How can a protein grip a surface where oily side chains lie among charges and exposed backbone, when covering a polar group costs it some of its water? That is the problem posed by this site on a YCII-related domain-containing protein from Dickeya. The binder is a nanobody.

Target sequence: MLHAITLEYSSTKHELEKHIDAHKKWLADNIKQGRVVFAGPLEDGTGGFILAYASDSAAVTAALSDDPFVNLGLVRVDIKTIEPAICSGHFYAGWAGDAKAL

Starting binder: ELQLVESGGGLVQAGGSLTVSCAASGSIDDLNAWGWSRQAPGKERELVAEIEMFDFIYYADTVKGRFTISRDNAKNTLYLQMNSLKPEDTAMYYCAAAYYDPERRKRTDYWGQGTQVTVSG

Backbone model:
Amino acid sequence: MLHAITLEYSSTKHELEKHIDAHKKWLADNIKQGRVVFAGPLEDGTGGFILAYASDSAAVTAALSDDPFVNLGLVRVDIKTIEPAICSGHFYAGWAGDAKAL
Amino acid sequence: ELQLVESGGGLVQAGGSLTVSCAASGSIDDLNAWGWSRQAPGKERELVAEIEMFDFIYYADTVKGRFTISRDNAKNTLYLQMNSLKPEDTAMYYCAAAYYDPERRKRTDYWGQGTQVTVSG
């Protein structure tokens, strides 16, 4: 399943900056291990977005607890779990579950 | 309240270079974004370049490789270095900043008055 994760800032820029390198390390490790598909800042500047791939939401919550932005309470976490139903033919099949490629 | 004042606009020949500056009066420490937009006559305002949280930098495709955005926090100043200027770069250039208050969950935008850049030839 895919998991749409929003990390809305709940702390000052100054506090977030103390932990940005560790947050980036957490992201990089999870990308290399195949748990994170992509991540990036929200265009409106209110936080970041993560697309994760995991068997269930409990696996996502466990991985997020190691992110210093999350375990230090510097962000508000919203998770929406998605069972892919349709996808682009350009979308990697390994993330698509049983989705129909169009 | 944050105030932004642009300077450095003017007339320049095609292929030339120009740097525009934006002086901030007020704190820049907590800005979520600080950047440049432009508006040509009869066109919509477009985001040109922006320094975002954690020093991510955005450039519009039309200026990539030609323009460089930078900031000097000691001088409370944002810069846009514009190289290889084209007549299509002719516009009013606006400095803009955004602040997101995480407690109130409210975004506030700040805009300067603009500085004119005219590229001839």

Every structure here, and every gain, loss or tie, is computed rather than measured. Numbering is sequential along each chain and follows no antibody scheme.

At the start, the binder's CDR1 loop meets target Lys13, CDR2 lies against target Tyr9, Pro41 and a helical patch, and CDR3 reaches target Glu8, Asp44 and Arg76. Each trial makes replacements in the working design, the best so far, and is compared with it.

Q: Is binding to the target enhanced by E52L, in CDR2?

A: Yes, predicted binding is enhanced, and this becomes the working design. Glu52 only grazes target Pro41, whereas Leu52 rests against both Pro41 and Glu43. Leucine probably helps by supplying nonpolar surface and removing a negative charge near an acidic loop. Binder Asn32 and Leu47 also settle onto that loop, although binder Leu31 loses its backbone hydrogen bond to target Lys13, and binder Phe54 leaves target Phe69.

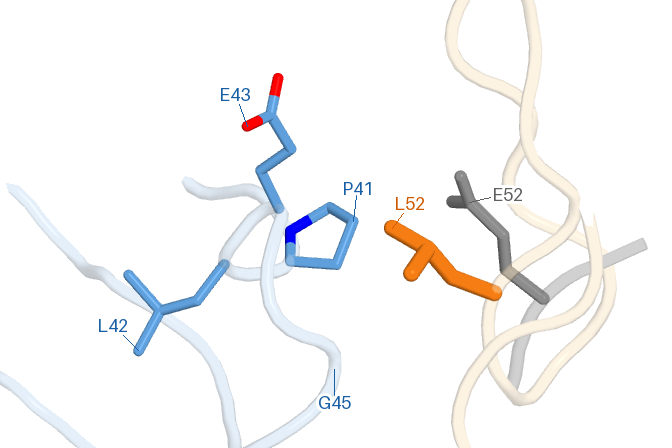
E52L, with the old side chain gray, the new one orange, and target Pro41, Leu42, Glu43 and Gly45 blue. In every panel, a dashed line is a polar contact in that particular model; some don't hold up in repeat predictions, and the text doesn't count them.

Q: Could L31I, N32G and L52V together boost the binder's affinity?

A: No, they are predicted to reduce it greatly, and no reliable complex emerges. In the working design, Asn32 hydrogen-bonds to the backbone of target Gly45, Leu52 covers target Pro41 and Glu43, and Leu31 brushes target Lys13. Glycine removes the amide and valine shortens the reach, which may loosen the hold on the acidic loop, but the effects cannot be separated.

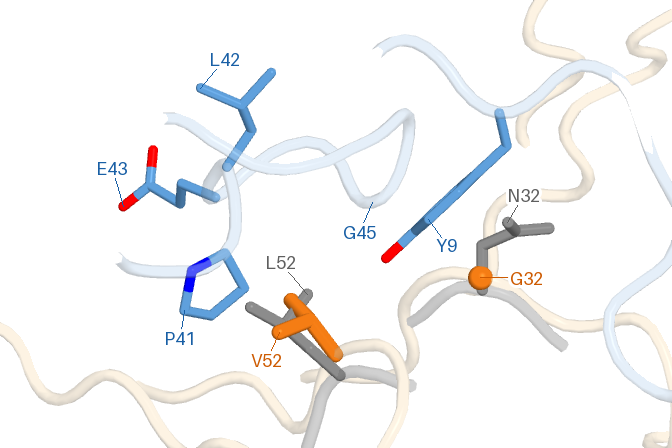
L52V and N32G beside target Tyr9, Pro41, Glu43 and Gly45.

Q: What is the binding consequence of F56Y, in CDR2?

A: None, with predicted binding about the same. Either ring lies against target Pro41, and the added hydroxyl finds no evident partner. The working design keeps Phe56.

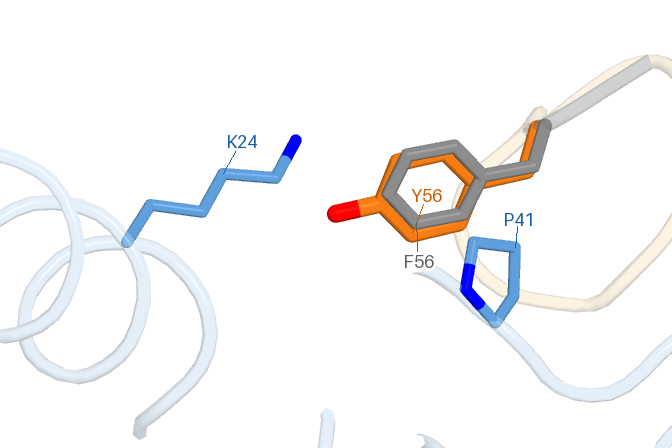
F56Y with target Lys24 and Pro41.

Q: Good or bad for binding: A33V, in CDR1?

A: Neither good nor bad, as modelled. Ala33 makes no lasting contact, and valine only skims target Glu43, Asp44 and Gly45. Meanwhile, target Glu43 loses its packing with binder Leu52 and has the like charge of binder Glu50 nearby. The extra bulk seems to buy little and is not kept.

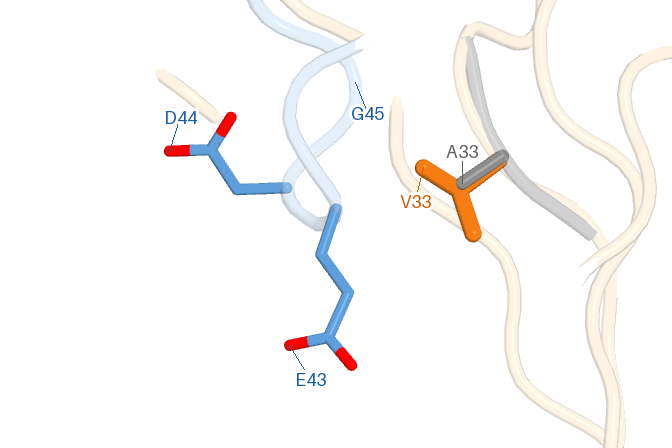
A33V next to target Glu43, Asp44 and Gly45.

Q: What does R107P, in CDR3, do to binding?

A: It impairs predicted binding. Arg107 lies along target Asp44 and hydrogen-bonds to its backbone, while proline holds no steady contact. Proline lacks both the reach and the hydrogen-bond donors of arginine, a plausible reason for the loss. Arg107 stays.

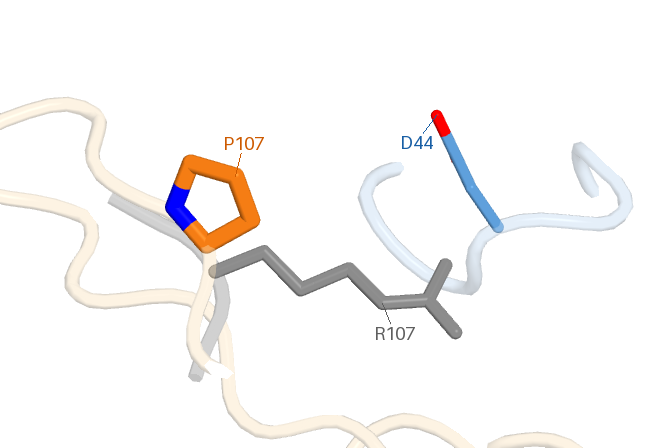
R107P with target Asp44.

Q: Is binding enhanced by the combination of D29E, L52R and R107P?

A: No, predicted binding is greatly diminished. Glu29 loses the backbone hydrogen bond that Asp29 makes with target Lys13, and Pro107 again gives up target Asp44. Arg52 might seem a match for target Glu43, but it hardly reaches it and forfeits leucine's packing on target Pro41. The drop exceeds that of R107P alone, suggesting a further cost from one or both of the other replacements.

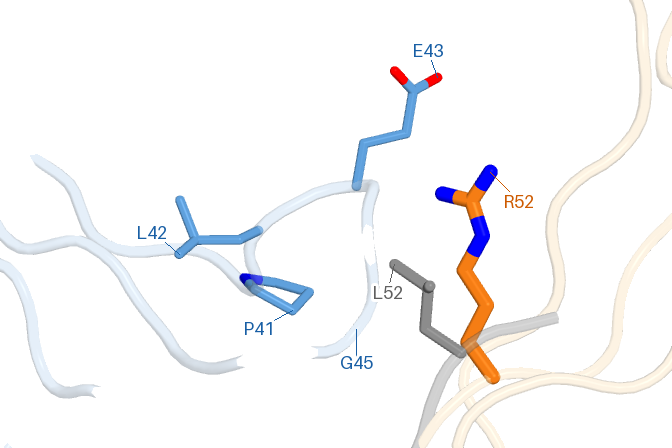
L52R beside target Pro41, Leu42, Glu43 and Gly45.

Q: Could F56R, Y100R and R107L boost affinity?

A: No, a large reduction is expected, and the binder cannot be placed with confidence. In the working design, Phe56 covers target Pro41, Tyr100 hydrogen-bonds to target Glu8 while resting on it and Thr46, and Arg107 holds target Asp44. Flexible cations are probably poor substitutes for the rings, and leucine's side chain cannot hydrogen-bond, though no single replacement can be blamed.

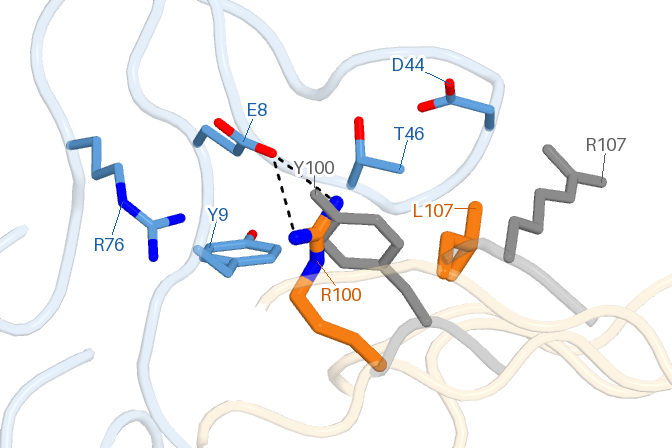
Y100R and R107L among target Glu8, Tyr9, Asp44, Thr46 and Arg76.

Q: Which word describes the binding consequence of I28L, L52E and D109V?

A: Decline, and a steep one in the prediction, which yields no dependable bound arrangement. Binder Ile28 and Asp109 have no steady target contacts to lose, though they may support their loops. L52E undoes the earlier gain by returning an acid near target Pro41 and Glu43, so it probably contributes.

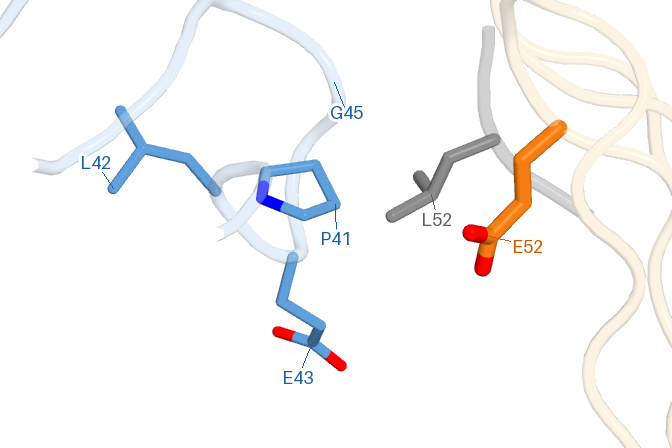
L52E with target Pro41, Leu42, Glu43 and Gly45.

Q: Good or bad for binding: R107I?

A: Bad, by the computed estimate. Isoleucine lies against target Asp44 and Thr46 but cannot make arginine's hydrogen bond to the Asp44 backbone. Binder Pro102 also slips off target Ser11. Nonpolar contact alone apparently does not replace what arginine offers here.

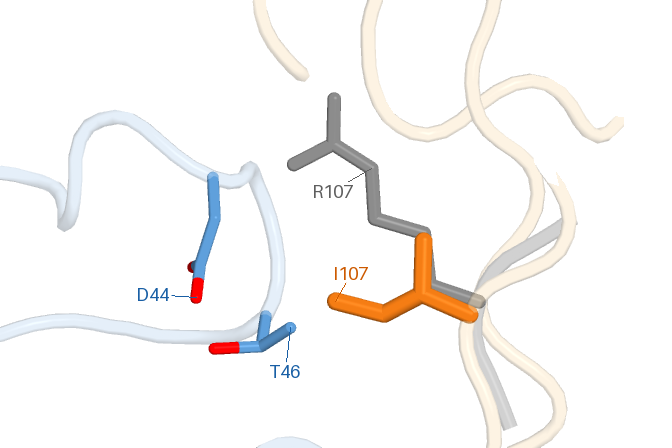
R107I beside target Asp44 and Thr46.

Q: What do D29E, R104T and R107P together do to binding?

A: They impair modelled binding. This time Glu29 retains the backbone hydrogen bond to target Lys13, and binder position 104 has no regular contact before or after. The visible loss is the hold of Arg107 on target Asp44, consistent with R107P alone.

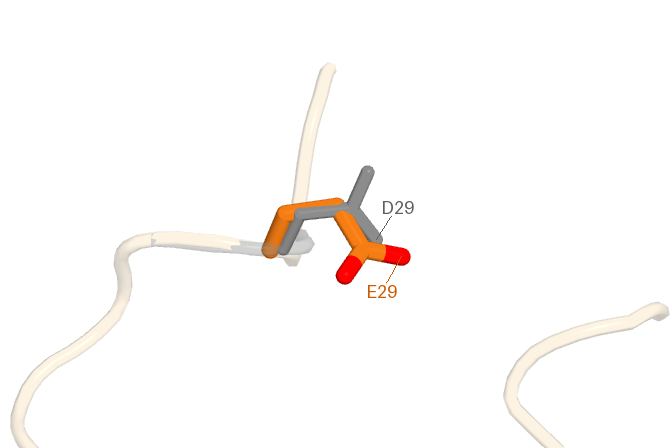
D29E, with no target residue near enough to be drawn.

Q: Is binding enhanced by F54K, in CDR2?

A: No, predicted binding is sharply diminished, with no trustworthy placement of the binder. Phe54 nestles among target Tyr9, Leu16, Glu17 and Ile20. Lysine could in principle pair with that glutamate, but the patch is mostly nonpolar and probably suits a broad ring much better than a slender, charged chain.

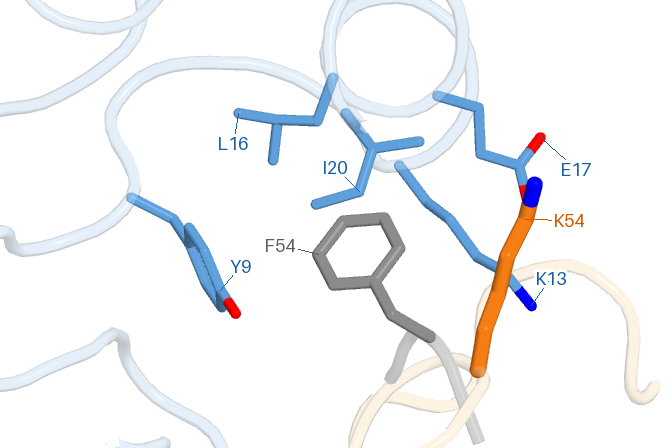
F54K laid onto the working design's pose, with target Tyr9, Lys13, Leu16, Glu17 and Ile20.

Q: Could L52A boost the binder's affinity?

A: No, it is expected to reduce it. Alanine loses leucine's contacts with target Pro41 and Glu43, and binder Leu47 also leaves Glu43. Binder Phe54 regains target Phe69, but binder Arg71 comes near the like charge of target Lys13. Being uncharged is apparently not enough at position 52; the side chain also needs reach.

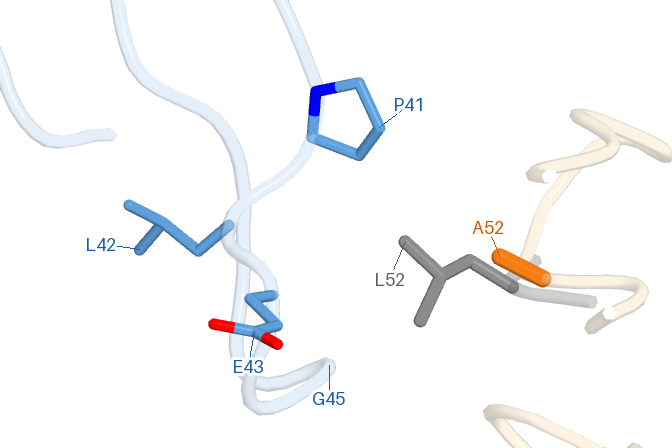
L52A next to target Pro41, Leu42, Glu43 and Gly45.

Q: How does R107S affect binding?

A: Decline, as computed. Serine can donate a hydrogen bond but seems too short to reach target Asp44, and it merely brushes target Thr46. Proline, isoleucine and serine all trail arginine, suggesting that length and polarity matter together. The working design still carries only E52L.

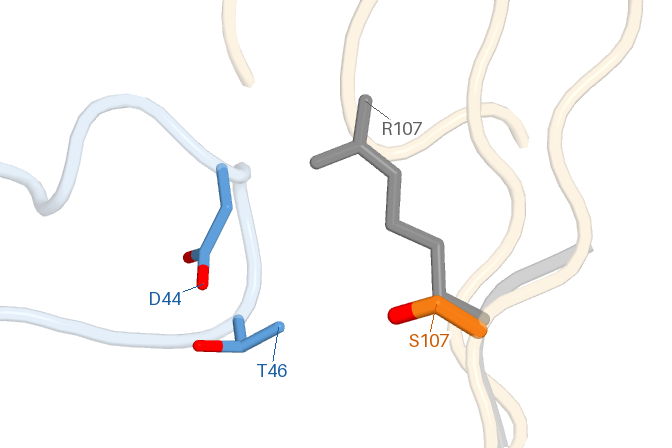
R107S with target Asp44 and Thr46.

Q: Good or bad for binding: A33N, F56Y and A98I, one in each CDR?

A: Good, in the prediction, and all three enter the working design. Neither alanine has a steady contact, but Asn33 hydrogen-bonds to the backbone of target Glu43 and Ile98 leans on target Asp44. Tyr56 keeps target Pro41 and adds Lys24. Binder Leu31 and Phe54 recover target Lys13 and Phe69, respectively, although target Glu43 loses binder Leu52 and lies near binder Glu50. Since F56Y alone is neutral, the gain probably involves the other replacements or the combination.

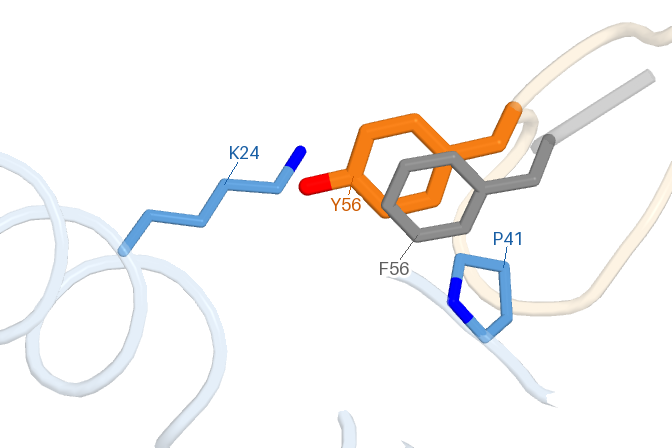
F56Y beside target Lys24 and Pro41.

Q: What does I98V, in CDR3, do to binding?

A: It leaves predicted binding essentially unchanged. Valine, one carbon smaller, only grazes target Asp44, so isoleucine's fuller contact appears to be worth little by itself. The working design retains Ile98.

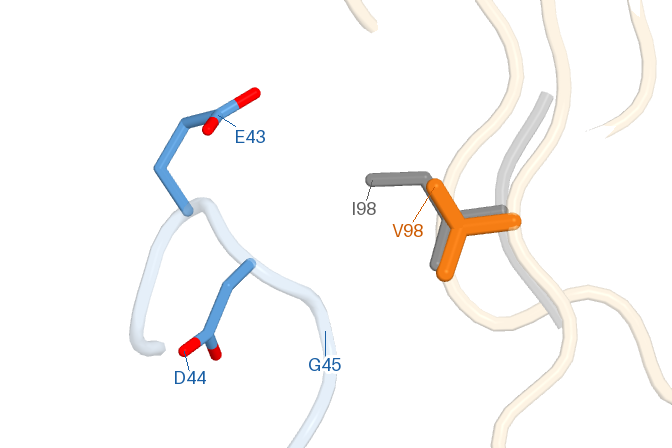
I98V with target Glu43, Asp44 and Gly45.

Q: Is binding enhanced by F54L?

A: No, modelled binding is diminished. Leucine keeps target Ile20 and Phe69 and gains a backbone hydrogen bond to target Lys24, but loses target Tyr9, Leu16 and Glu17. Binder Asp29 also loses its bond to target Lys13. A smaller aliphatic group apparently cannot span the patch as the ring does.

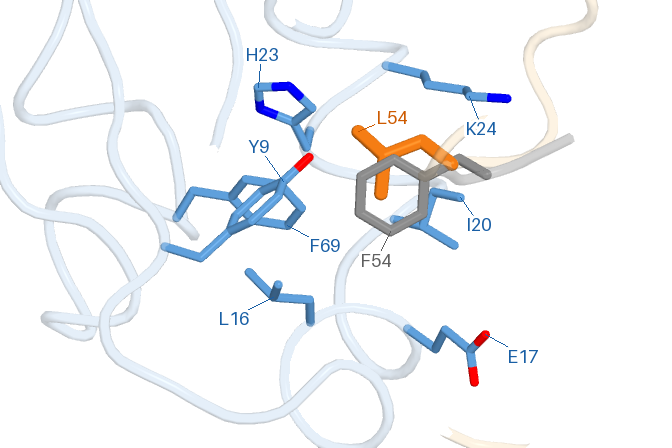
F54L among target Tyr9, Leu16, Glu17, Ile20, Lys24 and Phe69.

Q: Could M53F, Y100H and R105H boost affinity?

A: No, predicted affinity falls a long way, and no convincing complex forms. In the working design, Met53 fits against target Tyr9 and Lys13, Tyr100 hydrogen-bonds to target Glu8, and Arg105 forms a salt bridge with the same acid. Shorter, mostly neutral histidines may fail to hold it, and a rigid phenylalanine may fit less easily than methionine. Their separate costs are unknown.

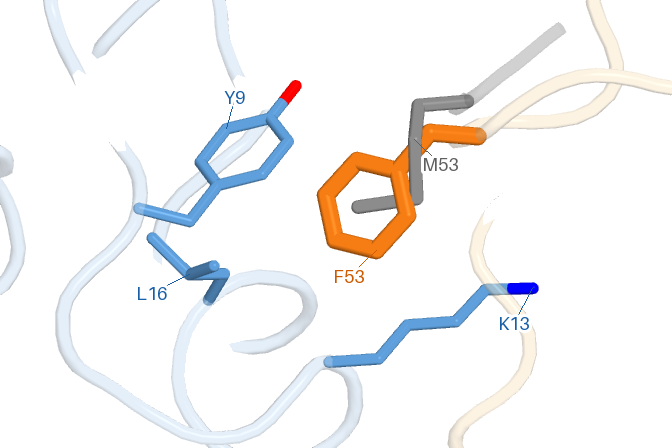
M53F with target Tyr9, Lys13 and Leu16.

Q: What verdict sums up the binding consequence of F54W, Y100R and P102Q?

A: Decline, predicted to be large, with the binder's position left uncertain. Tryptophan may crowd the patch that Phe54 occupies, and arginine removes the phenol that meets target Glu8. Pro102 rests on target Tyr9, Ser10 and Ser11 and makes a backbone hydrogen bond to target Arg76, an arrangement that flexible glutamine may loosen. Any of these could contribute.

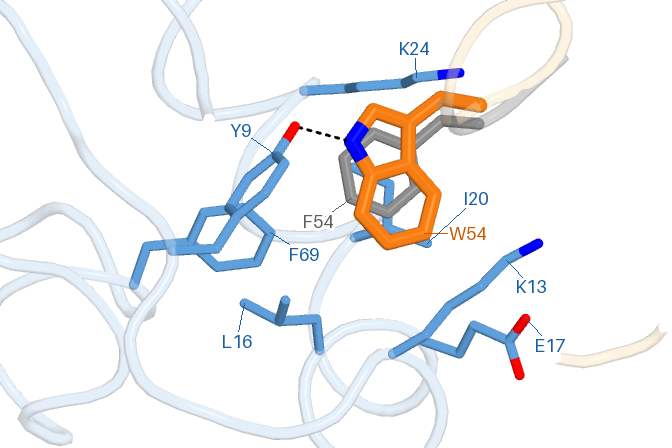
F54W among target Tyr9, Leu16, Glu17, Ile20 and Phe69.

Q: Good or bad for binding: W34V, in CDR1?

A: Good, as computed, and it joins the working design. Neither tryptophan nor valine has a steady target contact here, so direct contacts do not explain the gain. Binder Leu52 regains target Glu43, while binder Asp29 approaches the like charge of target Glu17. The smaller residue may let the loops settle differently.

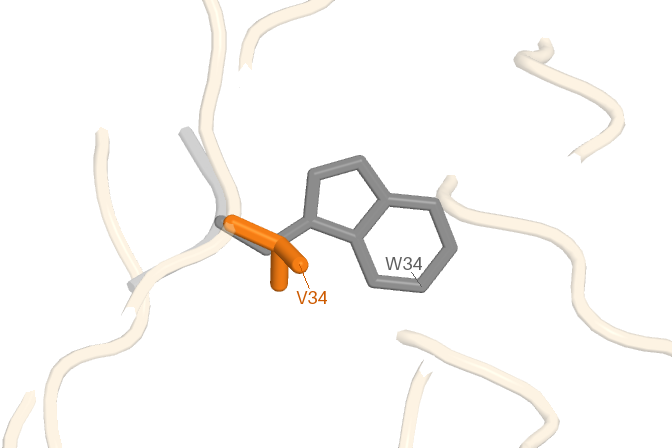
W34V, with no target residue close enough to be shown.

The best design overall carries A33N, W34V, E52L, F56Y and A98I. It is predicted to bind far better than the start, and its interface is modelled with confidence.

Final sequence: ELQLVESGGGLVQAGGSLTVSCAASGSIDDLNNVGWSRQAPGKERELVAEILMFDYIYYADTVKGRFTISRDNAKNTLYLQMNSLKPEDTAMYYCAAIYYDPERRKRTDYWGQGTQVTVSG

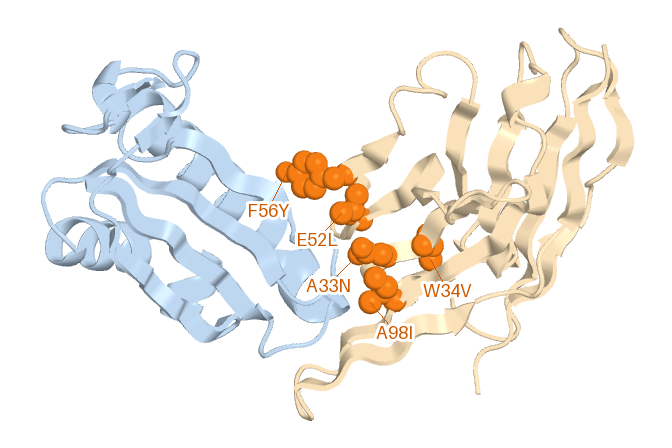
The whole final complex, with the target pale blue, the binder pale orange and the side chains that differ from the start as orange spheres.

The predictions favor a binder that covers the target's nonpolar surfaces with CDR2. That means phenylalanine at 54 across target Tyr9, Leu16, Ile20 and Phe69, leucine at 52 against target Pro41 and Glu43, and phenylalanine or tyrosine at 56 on that same proline. Behind the interface, valine is preferred to tryptophan at binder position 34.

Along the target's acidic loop, they favor polar side chains that reach the backbone, as binder Asn32 and Asn33 do at target Gly45 and Glu43, though neither asparagine is tested alone. Isoleucine and valine serve about equally at binder position 98. Arginine is the best residue tried at 107, although in the final model it lies on target Asp44 without the earlier hydrogen bond. Binder Tyr100 and Arg105 hold target Glu8, and binder Met53 and Pro102 add packing; the case for keeping these rests on their contacts and on combined replacements.

The predictions argue against a charged or very small side chain at binder position 52, lysine or leucine at 54, and proline, isoleucine or serine at 107, and against giving up several established contacts at once.